Changing an antibody Fv against a bacterial DUF2949 domain-containing protein

Target, a bacterial DUF2949 domain-containing protein: MNNYVSREMIIYLFNVLGLDESTIELGIKLSLKNNTPLPILLWSYGMLTIEELDKLYSFLFQKMD

Starting Fv, numbered sequentially along its heavy (HC) and light (LC) chains: VH: QVQLVQSGAEVKKPGSSVKVSCKASGGSFRDFGISWVRQAPGQGLEWMGWIIPIIGHKNYAQKFQGRVIITADESSNTAYMELNSLKSEDTAVYYCAKLNLPNEYTISEFNFNTLDIWGQGTMVTVSS VL: DIVLTQTPLSLPVSLGDQASISCRSSQSLLRSDGNSYLHWYLQKPGQSPKLLIYKVSNRFSGVPDRFSGSGSGTDFTLKISRVEAEDLGVYFCSQGGNTSPYTFGAGTKLELK

All structures and binding effects described here were computed, not measured.

1. The first variant had tyrosine in place of HC Glu109, which made no steady contact, and lysine in place of HC Phe110, which grazed target Glu21 and Glu25. The complex was predicted to form more readily, and this variant became the parent. Tyr109 made no steady contact and Lys110 only grazed Glu21, but a more positive loop probably suited this acidic patch.

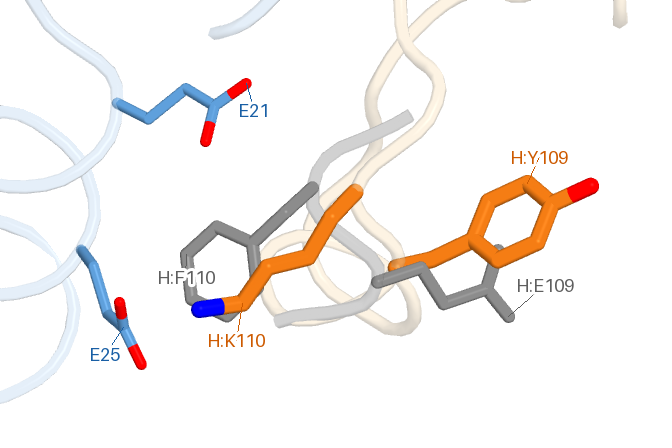
Tyrosine at HC 109 and lysine at HC 110 near target Glu21 and Glu25, with old side chains gray, new ones orange and target residues blue. Throughout, dashed lines are the polar contacts of just the one model drawn; some don't hold up in repeat predictions, and the text doesn't count them.

2. Serine went in place of HC Lys110, near target Glu21, and aspartate in place of HC Asn113, which hydrogen-bonded to target Asn15. Predicted affinity declined, so the parent stayed. Ser110 made no steady contact, while Asp113 kept the bond and packed on target Phe14. Several LC hydrogen bonds disappeared, and the more negative loop may also have hurt.

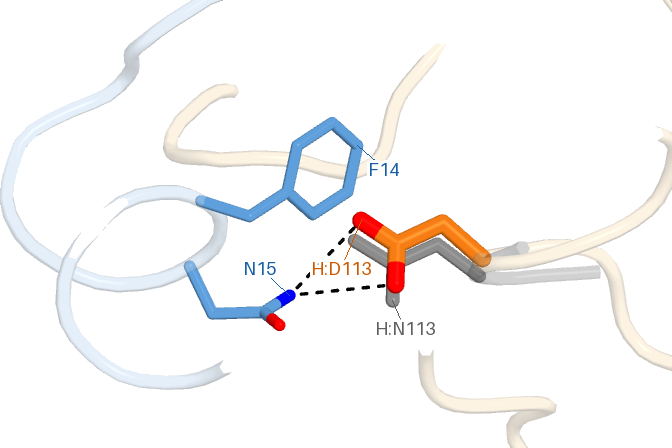
Aspartate at HC 113 with target Phe14 and Asn15.

3. This variant had isoleucine in place of HC Lys58 and asparagine in place of HC Thr106, neither previously in steady contact. It was predicted to associate more readily and became the parent. The new residues made no steady contact either, leaving the gain unexplained.

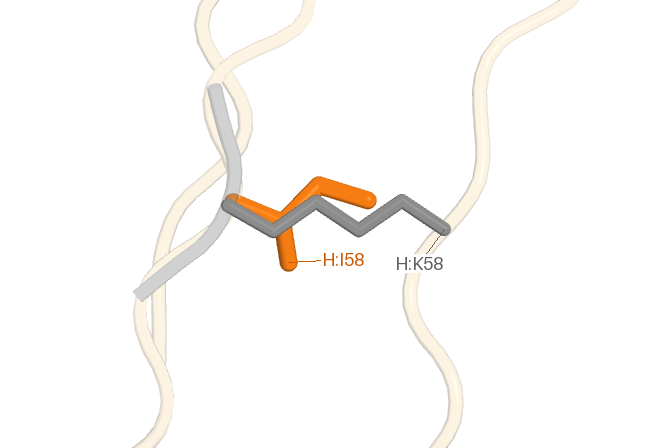
Isoleucine at HC 58, with no target residue close enough to draw.

4. Alanine went in place of HC Ile52, which packed on target Asn15, and glutamate in place of LC Arg31, which bonded to target Asp20 and the Gly18 backbone. Modelled binding was weaker than the parent's. Ala52 only brushed target Ile11, HC Trp50 took over at Asn15, and Glu31 made no steady contact. Either the smaller side chain or negative charge near Asp20 could have been responsible.

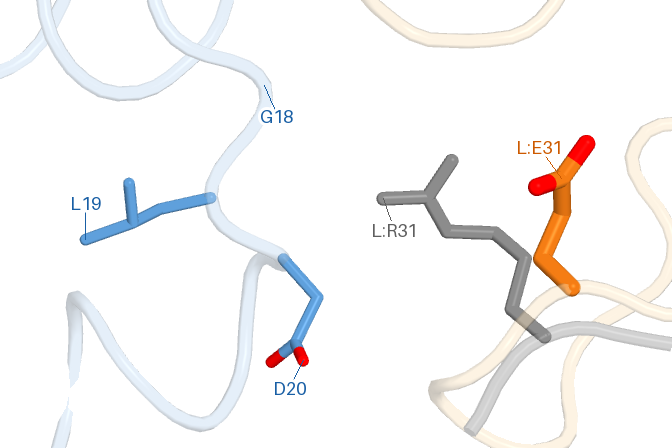
Glutamate at LC 31 near target Gly18, Leu19 and Asp20.

5. Leucine went in place of HC Ile54, which packed on target Arg7 and Glu8 and made a backbone hydrogen bond to target Lys63. Lysine went in place of LC Arg31, the partner of target Gly18 and Asp20. The complex was predicted to form about as readily, and the parent stayed. Leu54 reproduced the old contacts and Lys31 kept the Asp20 salt bridge, as suited two conservative changes.

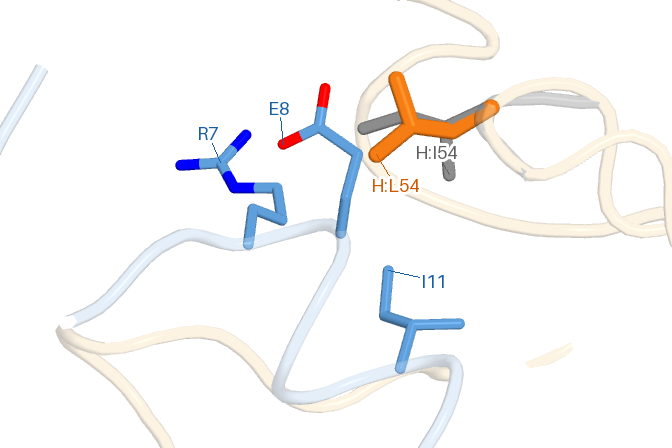
Leucine at HC 54 with target Arg7, Glu8 and Ile11.

6. Tyrosine went in place of HC Lys110, which in this parent packed on target Glu21 and Ser22 and formed a salt bridge with target Glu25. Leucine went in place of LC Lys55, salt-bridged to Glu21. Predicted affinity fell sharply. Neither new residue made steady contact, and HC Glu104 lost its salt bridge to target Arg7. Removing both positive charges from the acidic patch was the likely cause.

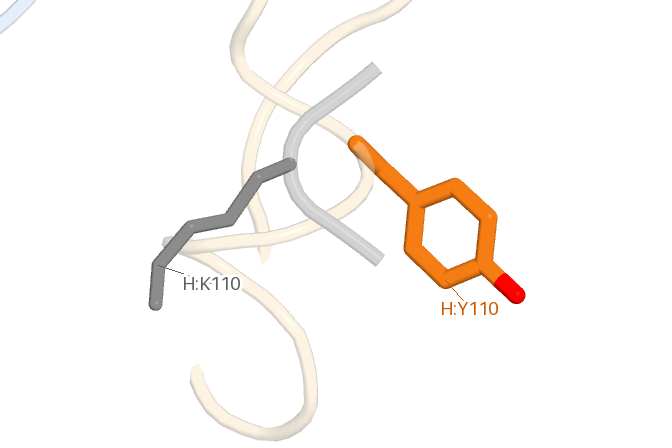
Tyrosine at HC 110, with the old binder laid onto the new pose and no target residue close enough to draw.

7. Glutamine went in place of HC Asp31, salt-bridged to target Arg7, and histidine in place of HC Ile54, which packed on target Arg7 and Glu8. The variant was predicted to associate far less readily. Gln31 made only a backbone hydrogen bond with Arg7, and His54 bonded to Glu8 but left Arg7. The HC Glu104 bridge also vanished, suggesting that neutral hydrogen bonds were poor substitutes for charge pairing here.

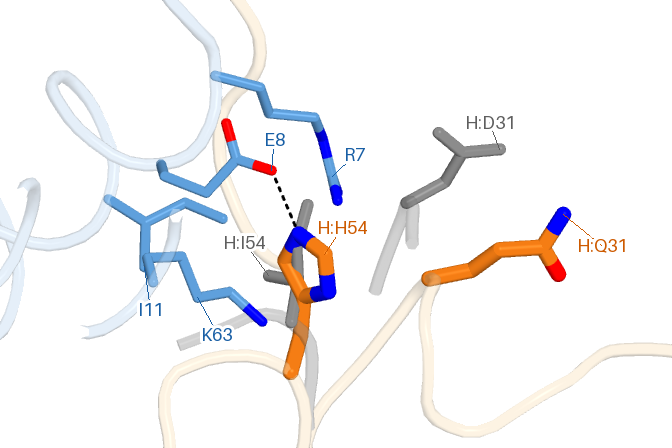
Histidine at HC 54 and glutamine at HC 31 with target Arg7, Glu8, Ile11 and Lys63.

8. Alanine went in place of HC Ile107, which lay against target Ile24, Glu25 and Ile28, and glutamine in place of LC Arg31, bonded to target Gly18 and Asp20. Computed binding was much weaker than the parent's. Ala107 barely reached Glu25, and Gln31 made no steady contact. A methyl group was probably too small to cover the target's isoleucines.

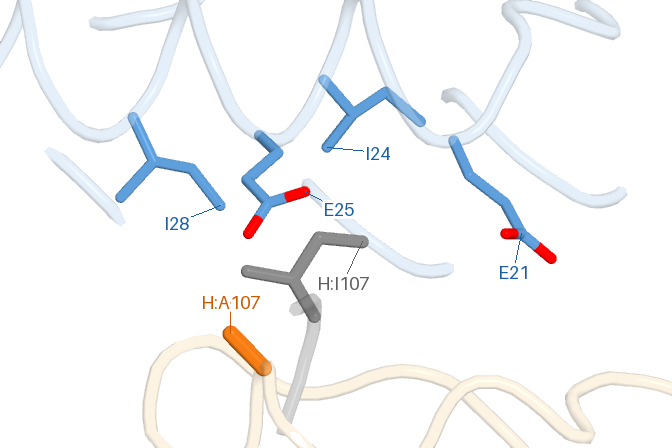
Alanine at HC 107 near target Ile24, Glu25 and Ile28.

9. Phenylalanine went in place of HC Ile55, which packed on target Glu8, Ile11 and Phe59, and tyrosine in place of HC Asn103, which packed on target Arg7. The complex was predicted to form far less readily. Phe55 added target Tyr12 to its contacts, but Tyr103 only grazed Arg7, and HC Ile54 and Glu104 lost hold of that arginine. The bulky rings may have displaced their neighbours.

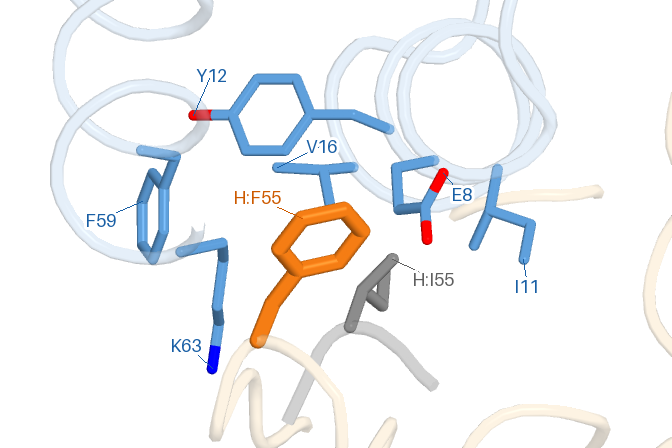
Phenylalanine at HC 55 with target Glu8, Ile11, Tyr12 and Phe59.

10. Lysine went in place of LC Asn35, which grazed target Glu21, and phenylalanine in place of LC Asn98, which hydrogen-bonded to the target backbone at Phe14, Gly18 and Leu19. Predicted affinity declined. Lys35 gained a salt bridge to Glu21, while Phe98 still packed on Phe14 and Gly18 but made no hydrogen bonds. Losing the amide that matched this exposed backbone probably outweighed the new bridge.

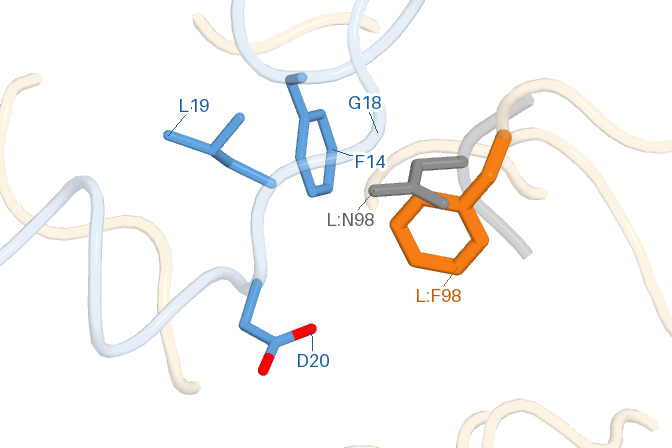
Phenylalanine at LC 98 with target Phe14, Gly18 and Leu19.

11. Leucine went in place of HC Pro102, which sat on target Ile10, Ile11 and Phe14, and arginine in place of HC Lys110, salt-bridged to target Glu25. The variant was predicted to associate less readily. Arg110 bridged to both Glu21 and Glu25, while Leu102 traded Ile11 for target Ile24. With the charge preserved, losing proline's compact, rigid fit was a plausible cause.

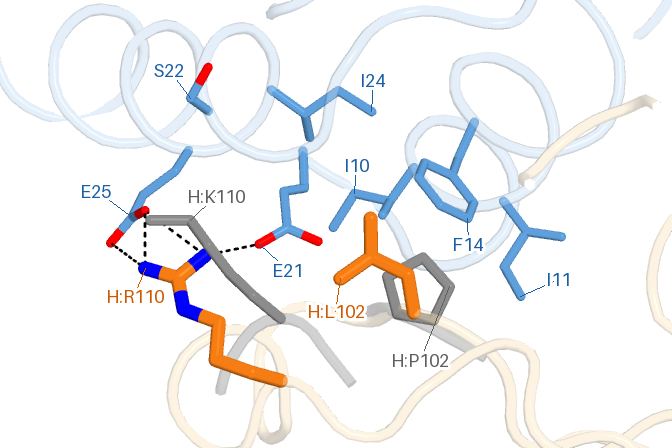
Leucine at HC 102 and arginine at HC 110 with target Ile10, Phe14, Glu21, Ile24 and Glu25.

12. This variant had methionine in place of HC Ile52, valine in place of HC Pro102 and serine in place of LC Arg31. The old residues had touched target Asn15, the patch around Phe14, and Gly18 and Asp20, respectively. Modelled binding was much weaker. Met52 still packed on Asn15, but Val102 lost Phe14 and Ser31 made no steady contact. Proline's fit may again have mattered, though the changes could not be separated.

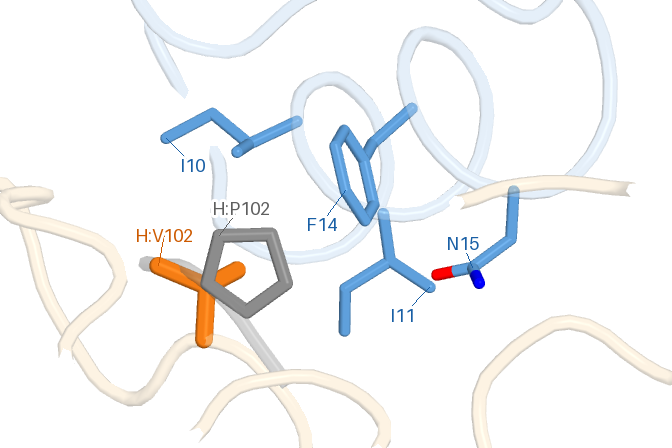
Valine at HC 102 near target Ile10, Ile11 and Phe14.

13. Asparagine went in place of HC Tyr105, which grazed target Arg7, and serine in place of LC Arg31, bonded to target Gly18 and Asp20. The complex was predicted to form about as readily, so the parent stayed. Asn105 still grazed Arg7, and Ser31 made no steady contact. The Asp20 salt bridge thus looked dispensable, pointing toward the HC changes as the trouble in variants 8 and 12.

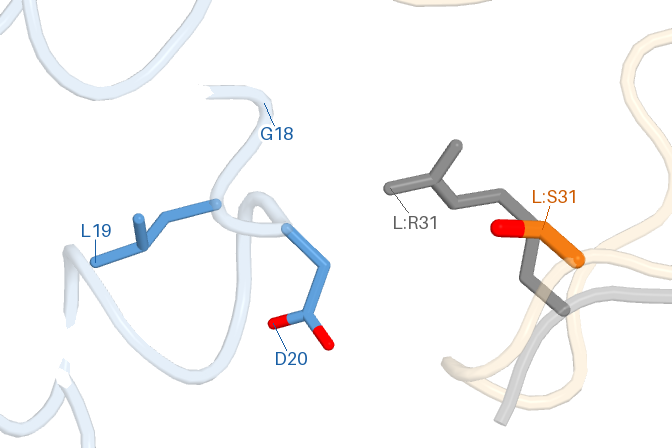
Serine at LC 31 near target Gly18, Leu19 and Asp20.

14. Threonine went in place of HC Phe112, phenylalanine in place of HC Asn113 and tyrosine in place of LC Arg31. The old residues had touched target Phe14 and Glu21, Phe14 and Asn15, and Gly18 and Asp20, respectively. Predicted affinity dropped steeply. The model found no reliable arrangement for the complex, so disturbed packing around Phe14 remained only a guess.

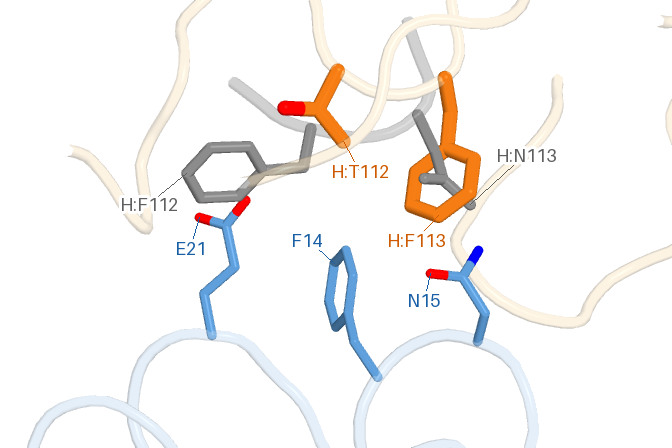
Threonine at HC 112 and phenylalanine at HC 113 with target Phe14, Asn15 and Glu21.

15. Serine went in place of HC Ile55, alanine in place of HC Pro102 and tyrosine in place of HC Ser108. The first two had packed around target Ile11, while Ser108 grazed target Glu25. The variant was predicted to associate far less readily. Its placement was too uncertain to read contacts from, but shrinking both side chains around Ile11 plausibly removed hydrophobic support.

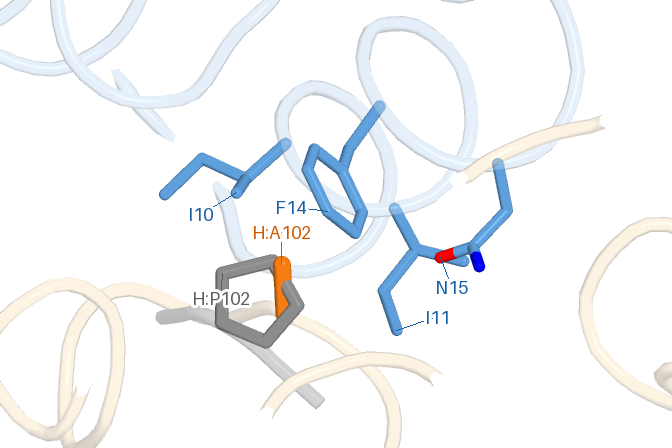
Alanine at HC 102 with target Ile10, Ile11 and Phe14.

16. Proline went in place of HC Ser108, which grazed target Glu25, leucine in place of HC Phe112, which packed on target Phe14 and Glu21, and glycine in place of LC Ser100, which made no steady contact. Computed binding was stronger, and this variant became the parent. Leu112 kept the old contacts and Pro108 still grazed Glu25, while Gly100 made no steady contact. HC Tyr109 now packed on Glu25 and made a backbone hydrogen bond to it, perhaps because the loop had been reshaped.

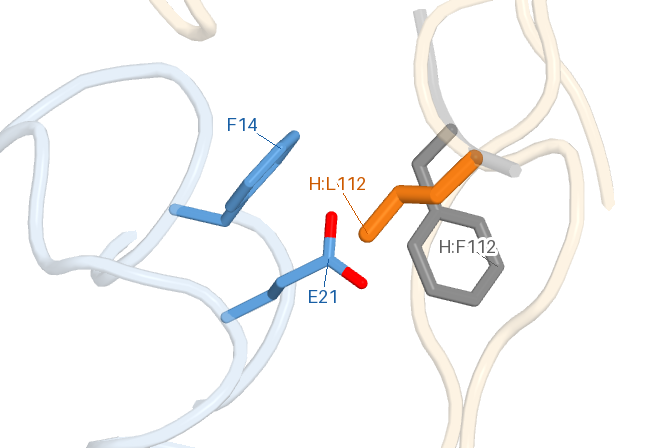
Leucine at HC 112 with target Phe14 and Glu21.

The best design, combining variants 1, 3 and 16, had a confidently modelled interface and was predicted to bind far better than the start: VH: QVQLVQSGAEVKKPGSSVKVSCKASGGSFRDFGISWVRQAPGQGLEWMGWIIPIIGHINYAQKFQGRVIITADESSNTAYMELNSLKSEDTAVYYCAKLNLPNEYNIPYKNLNTLDIWGQGTMVTVSS VL: DIVLTQTPLSLPVSLGDQASISCRSSQSLLRSDGNSYLHWYLQKPGQSPKLLIYKVSNRFSGVPDRFSGSGSGTDFTLKISRVEAEDLGVYFCSQGGNTGPYTFGAGTKLELK

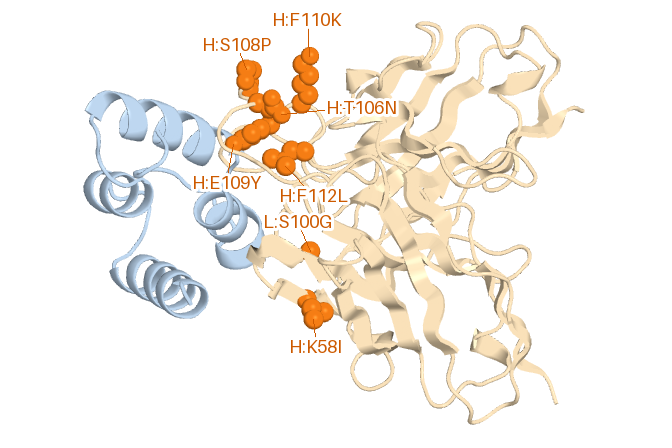
The whole final complex, target pale blue and binder pale orange, with side chains that differ from the start as orange spheres.

Because changes always came together, the lessons for single positions were inferences. The predictions favored close hydrophobic packing: proline at HC 102 on target Ile10, Ile11 and Phe14, isoleucine at HC 55 on Ile11 and Phe59, isoleucine at HC 107 on Ile28, and leucine at HC 112 on Phe14. Isoleucine or leucine served at HC 54.

Around that core they favored complementary polar groups. HC Asp31 and Glu104 paired with target Arg7, LC Lys55 paired with target Glu21, and LC Asn98 bonded to the target backbone at Phe14, Gly18 and Leu19. Lysine at HC 110 also appeared useful near the target's glutamates, although it made no steady contact in the final model, whereas LC 31 tolerated lysine or serine. The predictions disfavored shrinking the hydrophobic side chains to alanine or serine, crowding target Arg7 or removing its acidic partners, stripping positive charge from around target Glu21 and Glu25, and trading backbone hydrogen bonds for aromatic bulk.